# Designing a nanobody against an archaeal DUF424 family protein

The target, a DUF424 family protein from Archaea: MISVQFHENVVSLCDSELIGKTFEEGKHFLVVSEIFYRGEEMNKKKVIEVLKNAISINLVGKKTIAIALEEGFIQKKDIIHIQGVPHVQIYAF

The starting nanobody, numbered sequentially along its chain: EVQLVESGGGLVEAGGSLRLSCVASGLTLSKYNLAWFRQVPGQEREFVSHIGYNGGYTYYADSVKGRFTISRDNAKNAMYLQMNELKPDDTAVYYCAARKVGKLGSGRGYSADFWGQGTQVTVSS

The predicted pose of the binder on its target:
Amino acid sequence: MISVQFHENVVSLCDSELIGKTFEEGKHFLVVSEIFYRGEEMNKKKVIEVLKNAISINLVGKKTIAIALEEGFIQKKDIIHIQGVPHVQIYAF
Amino acid sequence: EVQLVESGGGLVEAGGSLRLSCVASGLTLSKYNLAWFRQVPGQEREFVSHIGYNGGYTYYADSVKGRFTISRDNAKNAMYLQMNELKPDDTAVYYCAARKVGKLGSGRGYSADFWGQGTQVTVSS
């Protein structure tokens, strides 16, 4: 289950189970806020269509990032990990 | 070989409307995500609007939301920007941009595969 939320110029995609959690490692914080990440639940096929249309993305979680990586939208070098939770930010603006 | 050509710019009084067009040659727009940017001389290029390759997902800068409408017609290999309730602050050169569907890039900043040459929009008070 992947939660997808559309913002002005970025789309967020997040493993639904991570919403509401905070992850911390050293100086790095990942706040998986409901306001930013909670949206429409989407399957893999719809997630792929969202990524095809996106110009900027914010991804959180193993399931979400596995899809984006497998389908070629991101590279391993784009991924950071915070307490084992993968996160990607690609902003065109 | 590849060209994006904007048209429809001009001088208009505040409160007026213009419709910009971007027509492509040498590429099939249905394989591209499309965007409008604008630039005032001496300033950074500013995002205006984006439309996904299949027309499904549109995004607008806060400054134009509710006044501008982006659309595309893949059969005509074209993209449009309907600009209503124009303000002096909308005065700029407007550029169309195309980015191929697929890898979103790396890092920050917009990276289009193709840019148009621009069309001037001037809004008088």
């Amino acid at each position: 289950m992947i939660s997808v939320q559309f913002h002005e110029n970025v789309v967020s995609l997040c493993d639904s189970e991570l919403i509401g959690k905070t992850f911390e490692e050293g100086k790095h914080f990942l706040v998986v806020s409901e306001i930013f990440y909670r949206g429409e639940e989407m399957n893999k096929k719809k997630v792929i269509e969202v990524l095809k249309n996106a110009i900027s993305i914010n991804l959180v979680g193993k399931k979400t990032i596995a899809i984006a990586l497998e389908e070629g939208f991101i590279q391993k070098k784009d991924i950071i990990h915070i307490q084992g939770v993968p996160h990607v930010q690609i902003y065109a603006f | 070989e590849v060209q994006l050509v904007e048209s429809g710019g001009g001088l208009v009084e505040a409160g007026g409307s213009l419709r910009l067009s971007c027509v492509a040659s040498g590429l099939t727009l249905s394989k591209y995500n499309l965007a409008w940017f604008r630039q005032v001389p001496g300033q950074e290029r500013e995002f205006v609007s984006h439309i996904g390759y299949n027309g499904g997902y549109t995004y607008y800068a806060d400054s134009v939301k509710g006044r501008f409408t982006i659309s595309r017609d893949n059969a005509k290999n074209a993209m449009y920007l309907q600009m209503n309730e124009l303000k002096p602050d909308d005065t700029a050169v407007y550029y169309c941009a195309a980015r191929k569907v697929g890898k979103l890039g790396s890092g920050r900043g917009y990276s289009a595969d193709f840019w148009g040459q621009g069309t001037q929009v001037t809004v008088s008070s």

Nothing here is measured in a lab: every structure and every outcome is a computed prediction.

## 1. What does N33L+N54Y+S106E do to the starting nanobody?

It is predicted to be very damaging, and no reliable binding pose emerges. In the parent (the best design so far), CDR1's N33 hydrogen-bonds to the backbone of target K52, which leucine's side chain cannot do. CDR3's S106 bonds to target D78, where a glutamate may be repelled. CDR2's N54 only grazes the target, so tyrosine's effect is harder to read.

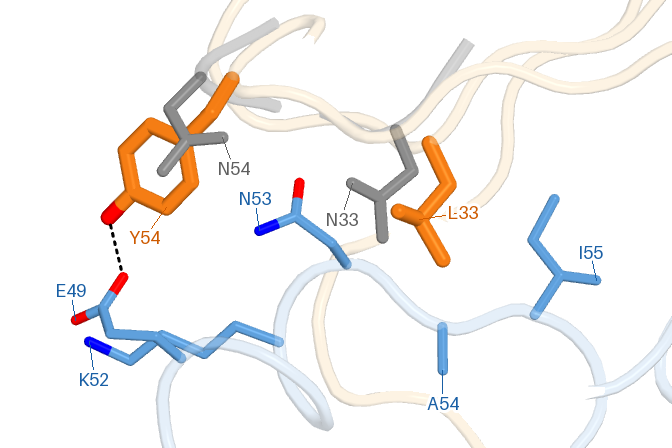
N33L and N54Y near target E49, K52 and N53, with old side chains gray, new ones orange and target residues blue. Only one of the repeated predictions is pictured each time, with dashes for its possible hydrogen bonds; only those that persist from model to model count as bonds in the text.

## 2. How does Y53F+Y57E+Y110H fare?

Replacing these tyrosines is predicted to be severely damaging, with no dependable pose. Binder Y53 hydrogen-bonds to target E49, and phenylalanine lacks its hydroxyl. Binder Y57 lies against target F6, V50 and N53, while Y110 covers target I55, A92 and F93. Glutamate and histidine probably suit these largely nonpolar patches less well.

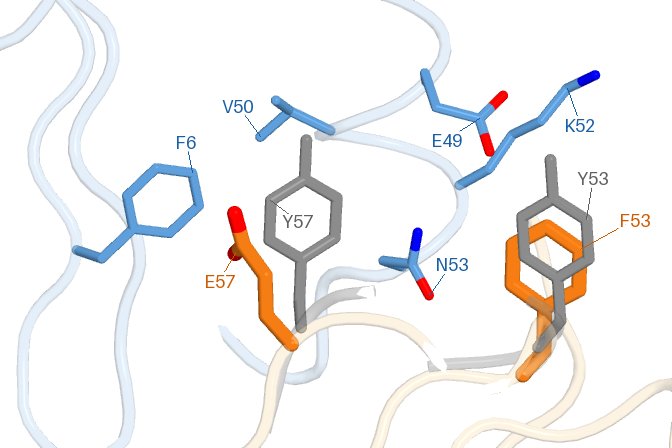
Y53F and Y57E beside target F6, E49, V50, K52 and N53.

## 3. What happens with Y53H+S106R+Y110I?

The prediction is heavy damage, leaving the nanobody without a clear placement. Histidine is shorter than binder Y53 and may not reach target E49, and isoleucine lacks the broad ring that Y110 lays on the target. Arginine at 106 could in principle pair with target D78, but any such benefit fails to save the combination.

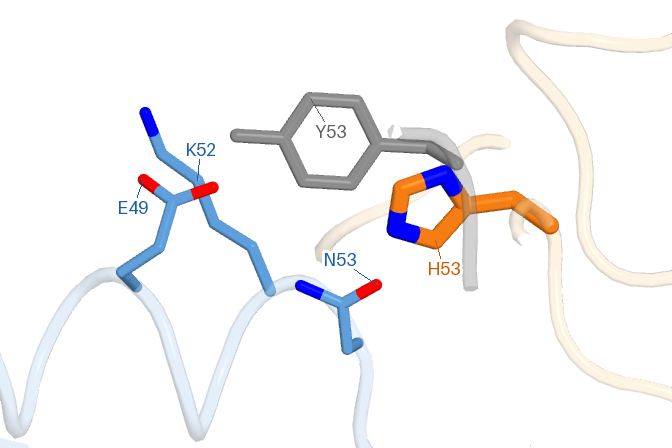
Y53H next to target E49, K52 and N53.

## 4. What comes of H50A+G52Y+Y57F in CDR2?

This candidate is predicted to be highly damaging and yields no trustworthy complex. Binder H50 bonds to the backbone of target N53 and rests on I55, roles that alanine is too small and nonpolar to fill. Binder G52 brushes target N53, so a tyrosine there could crowd the interface. Y57F keeps its ring and looks milder, though it is not tested alone.

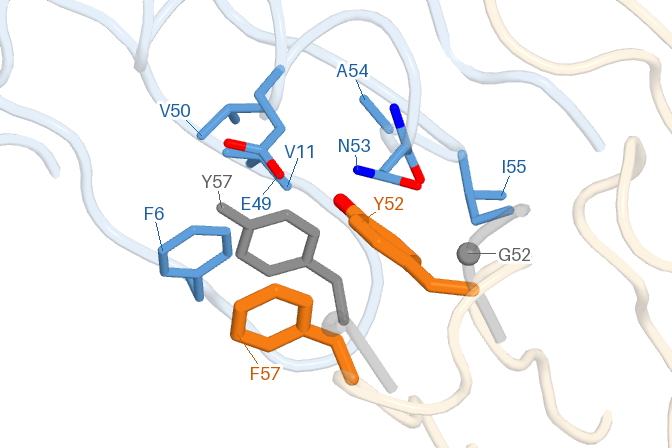
G52Y and Y57F with target F6, V50, N53 and I55.

## 5. Where does N33S+H50L+L104M lead?

It leads to a large predicted loss, damaging enough that the pose becomes uncertain. Binder N33 and H50 bond to the backbone of target K52 and N53, respectively. Serine may be too short for the first bond, and leucine cannot form the second. Methionine preserves the greasy character that L104 offers target I55 and I57, making it a less obvious suspect.

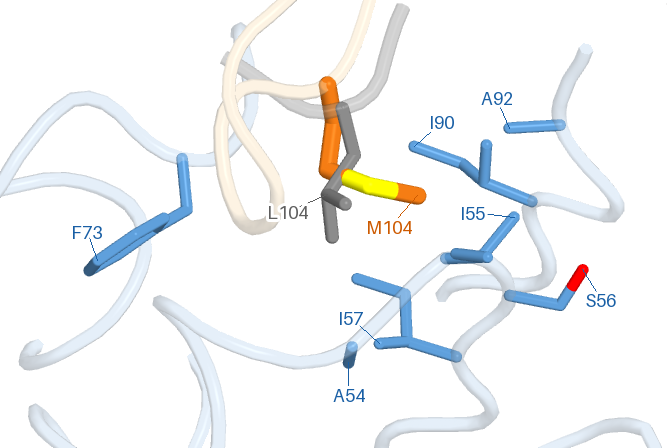
L104M among target I55, I57, F73 and I90.

## 6. How does CDR3 respond to L104F+R108P+G109N?

The set is predicted to be advantageous, and it becomes the parent. Where L104 reaches only target I55 and I57, F104 also meets A54, F73 and I90. The larger ring plausibly fills this hydrophobic patch better, although the credit cannot be separated from the other replacements. Binder R99 also gains a bond to the backbone of target A54.

There are costs. Binder R108's packing and G109's backbone bond, both with target Y91, give way to glancing contacts from P108 and N109 around target A92. Binder S106 also loses its bond to target D78.

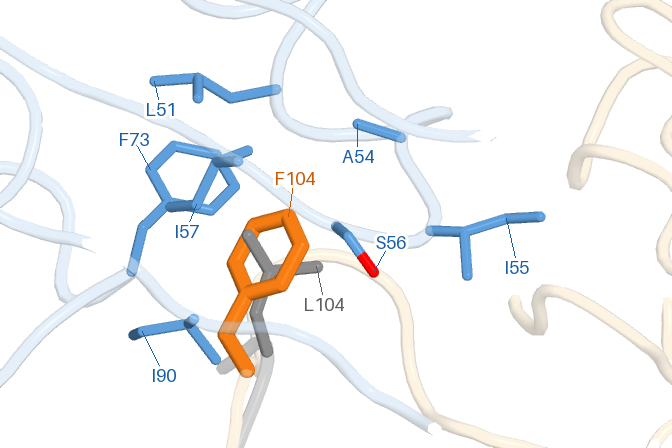
L104F with target A54, I55, I57, F73 and I90.

## 7. What is the effect of K100L+N109G+S111T?

The combination is predicted to be strongly damaging, with no settled pose. In the parent, K100 and S111 make no lasting contact with the target, and N109 only skims target A92. The contacts do not explain the result, though an altered CDR3 shape is one possibility.

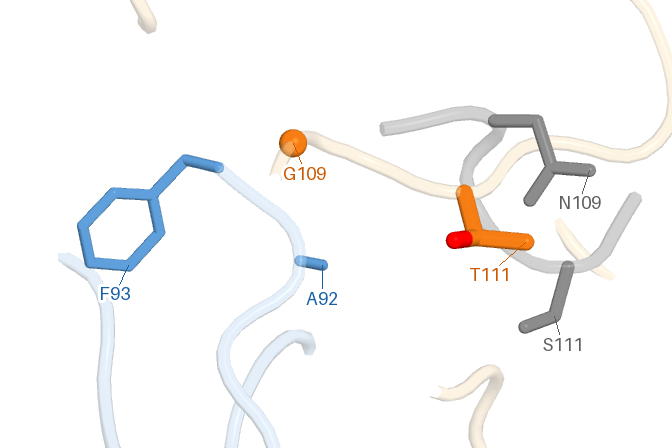
S111T and N109G near target A92 and F93.

## 8. What about Y53G+F104L+G107L?

Here the predicted effect is very damaging, and the complex loses its definition. Glycine strips away the binder side chain that bonds to target E49 and lies along K52 and N53. Leucine at 104 probably covers less of the hydrophobic patch, though it does support a pose in the starting design. G107L adds bulk where the loop passes close to target Y91, A92 and F93.

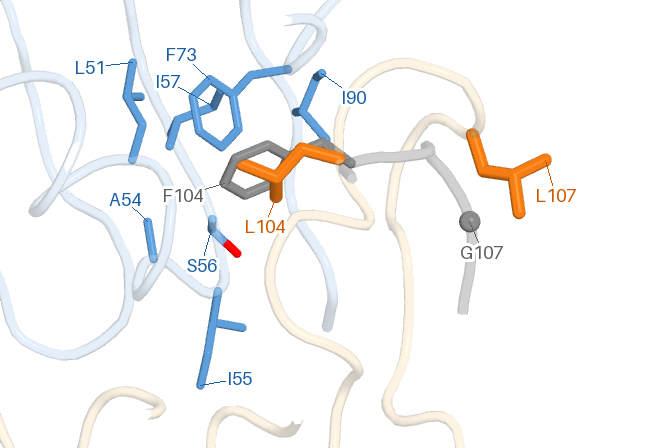
F104L and G107L with target I55, I57, F73 and I90.

## 9. What follows from Y53R+N54D+P108R?

Severe damage is predicted, and no convincing pose remains. Arginine at binder position 53 might pair with target E49, but it gives up the tyrosine ring and brings positive charge near target K52. N54D puts a negative charge close to that same glutamate. P108R restores a residue compatible with the starting pose, so suspicion leans toward the CDR2 pair.

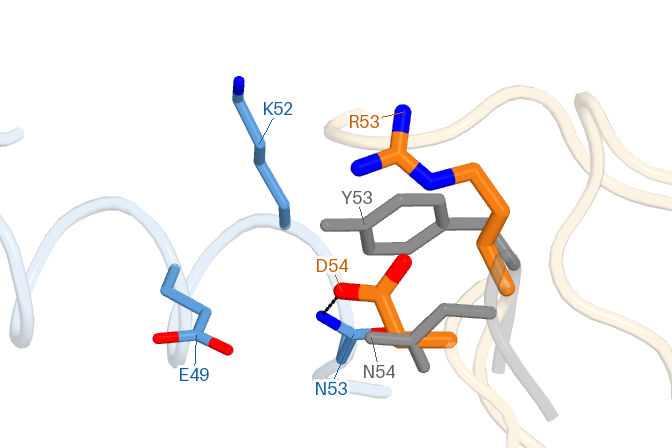
Y53R and N54D facing target E49, K52 and N53.

## 10. How does the parent take Y59F+G102L+S106R?

The candidate is predicted to be badly damaging and has no reliable placement. Binder Y59, in CDR2, packs against target E8, N9 and I55, and phenylalanine removes only its hydroxyl. Binder G102 just brushes target G72 and F73, and S106 skims I90 and Y91. Much larger side chains there may not fit, but the contacts single out no cause.

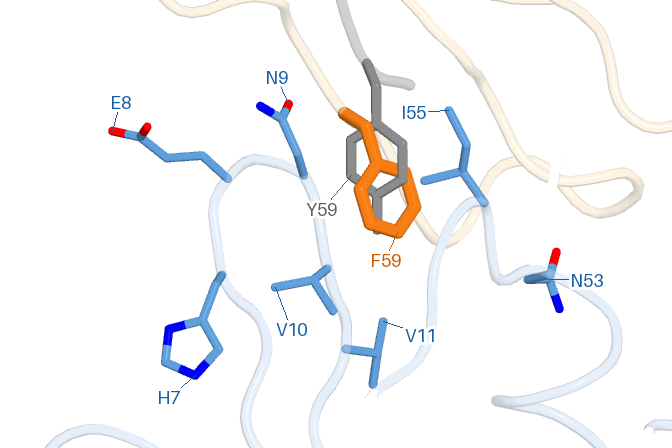
Y59F beside target E8, N9 and I55.

## 11. What does V101P+N109G+S111T bring?

This one is predicted to be strongly advantageous and takes over as the parent. Binder P101 rests on target K52 just as valine does, G109 grazes target Y91 instead of A92, and T111 makes no steady contact.

The larger shifts lie elsewhere. Binder H50 gains packing on target A54, binder Y57 reaches target E49, and binder N54 forms a backbone bond with target N53. Meanwhile, R99 loses its bonds to the target backbone, and binder Y53 stops packing on target E49.

Candidate 7 shares N109G+S111T, so the contrast comes down to V101P being present and K100L absent. Proline may hold CDR3 in a helpful shape, K100L may be harmful, or both.

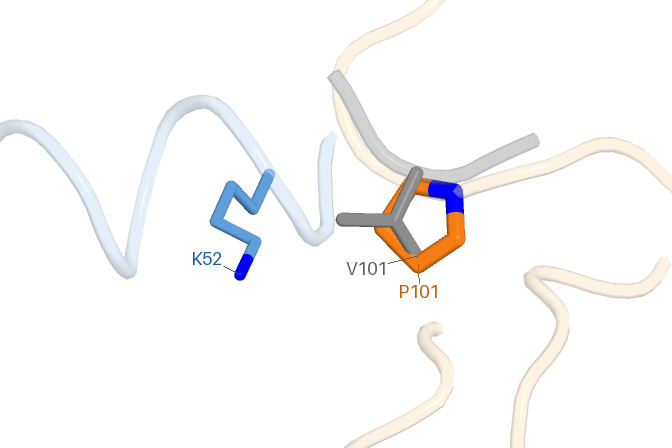
V101P against target K52.

## 12. How does Y59D+G102A+S106R turn out?

It is predicted to be deeply damaging, with no credible pose. Binder Y59 now spans target E8, N9, V10, V11 and I55, and aspartate would shrink that coverage while setting like charges together at E8. Binder G102 makes a backbone hydrogen bond with target K52, possibly in a geometry that favors glycine. Arginine at 106 would sit near target K77 as well as D78, so it has no clear electrostatic advantage.

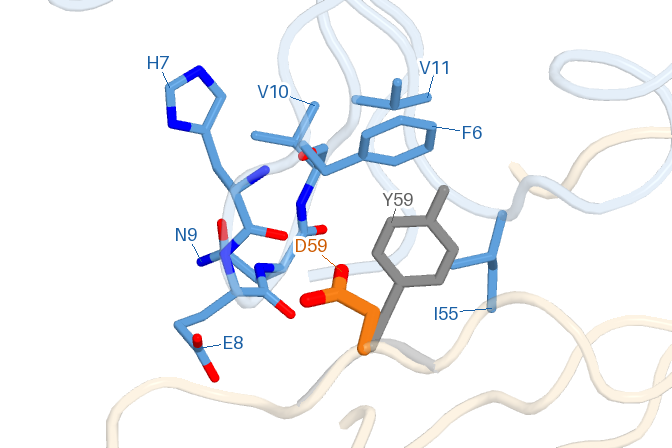
Y59D, laid onto the parent's pose, with target E8, N9, V10, V11 and I55.

## 13. What does P101L+F104P+S106N do to CDR3?

These replacements are predicted to be very damaging, leaving the pose unresolved. P101L relaxes the binder's backbone beside target K52. F104P removes the ring that covers target I55, I57, F73 and I90, and may kink the loop too. Binder S106 has only fleeting contacts, so S106N has less to disrupt.

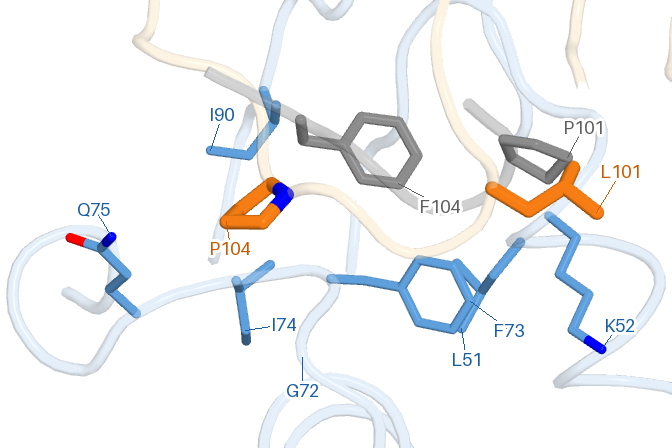
F104P and P101L near target K52, F73 and I90.

## 14. What is the verdict on Y59I+S106Y+G109R?

The trio is predicted to be severely damaging, and no well-defined complex appears. Isoleucine is hydrophobic, but probably cannot match the reach of binder Y59 across the target's E8 to V11 stretch. The other replacements put large side chains at lightly touching CDR3 positions, 106 near target D78 and 109 near target Y91, where they could crowd the loop.

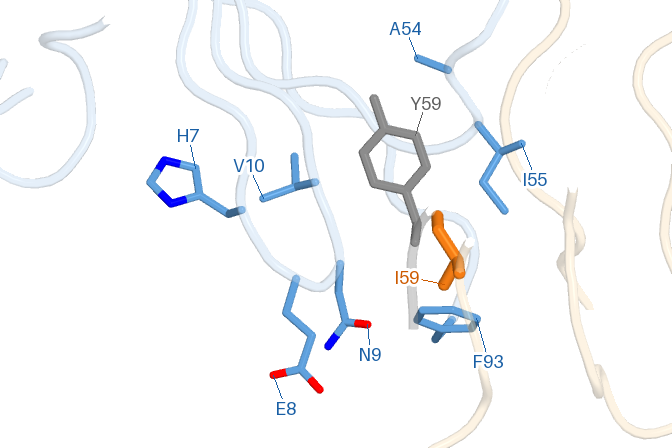
Y59I with target E8, N9, V10 and I55.

## 15. How does CDR2 handle G52A+Y57K+Y59W?

The candidate is predicted to be highly damaging, although it retains a pose. Binder K57 only grazes target F6, giving up tyrosine's packing there and on E49, V50 and N53. Binder W59 keeps target N9 and I55 but loses E8, V10 and V11, so the bigger ring covers less.

Binder A52 now presses on target N53, and binder H50 and Y53 lose backbone-mediated bonds with that residue, perhaps because the added methyl shifts the loop. Bonds gained by binder N54 and R99 do not make up the difference.

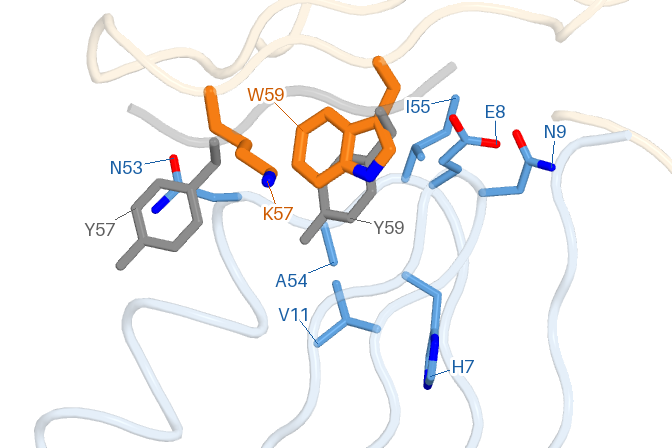
Y59W and Y57K with target E8, N9, V11, N53 and I55.

## 16. What results from N54H+Y59R+F104L?

The outcome is predicted to be very damaging, with no dependable pose. In this parent, binder N54 hydrogen-bonds to target E49, a geometry histidine may not reproduce. Arginine at 59 could attract target E8 but sacrifices the ring against V10, V11 and I55. F104L likely thins the packing on target F73 and I90.

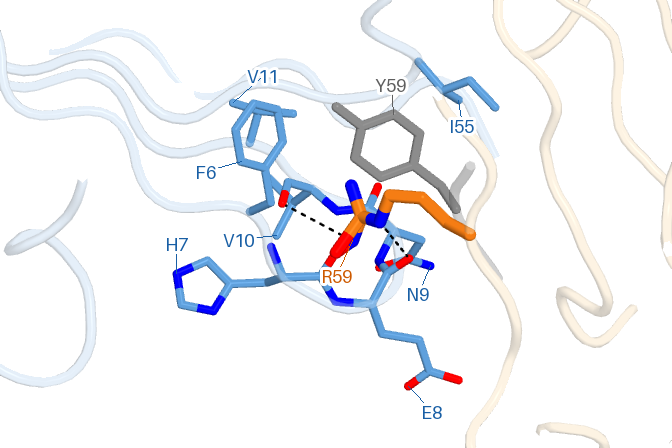
Y59R beside target E8, N9, V10, V11 and I55.

## What this target wants from a binder

The best design is candidate 11, which has a confidently modelled interface and is predicted to be far better than the start. It carries V101P+L104F+R108P+S111T, with position 109 back at glycine.

Its sequence: EVQLVESGGGLVEAGGSLRLSCVASGLTLSKYNLAWFRQVPGQEREFVSHIGYNGGYTYYADSVKGRFTISRDNAKNAMYLQMNELKPDDTAVYYCAARKPGKFGSGPGYTADFWGQGTQVTVSS

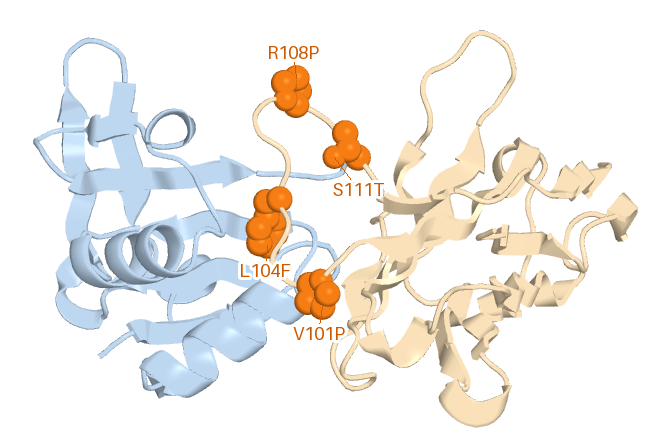
The final complex, with the target pale blue, the binder pale orange and side chains that differ from the start as orange spheres.

The predictions favor aromatic cover for the target's hydrophobic surface. Binder F104 fills the patch formed by target A54, I55, I57, F73 and I90, while binder F47, Y59 and Y110 also gather around target I55. Binder Y57 bridges target F6 and the helix bearing V50, and Y59 extends along target E8 to V11.

At that helix, the models favor precisely placed hydrogen bonds. Binder N33 and H50 reach the backbone of target K52 and N53, binder Y53 packs on both, and binder N54 bonds to target E49. In CDR3, the preferred design has proline at 101 against target K52, followed by a glycine that bonds to its backbone.

The predictions disfavor candidates that replace the tyrosines at binder positions 53, 57, 59 or 110, add bulk at 52, 102, 106 or 107, or swap K100 for leucine. Because every candidate changes several residues at once, these are patterns across combinations, and no replacement is judged alone.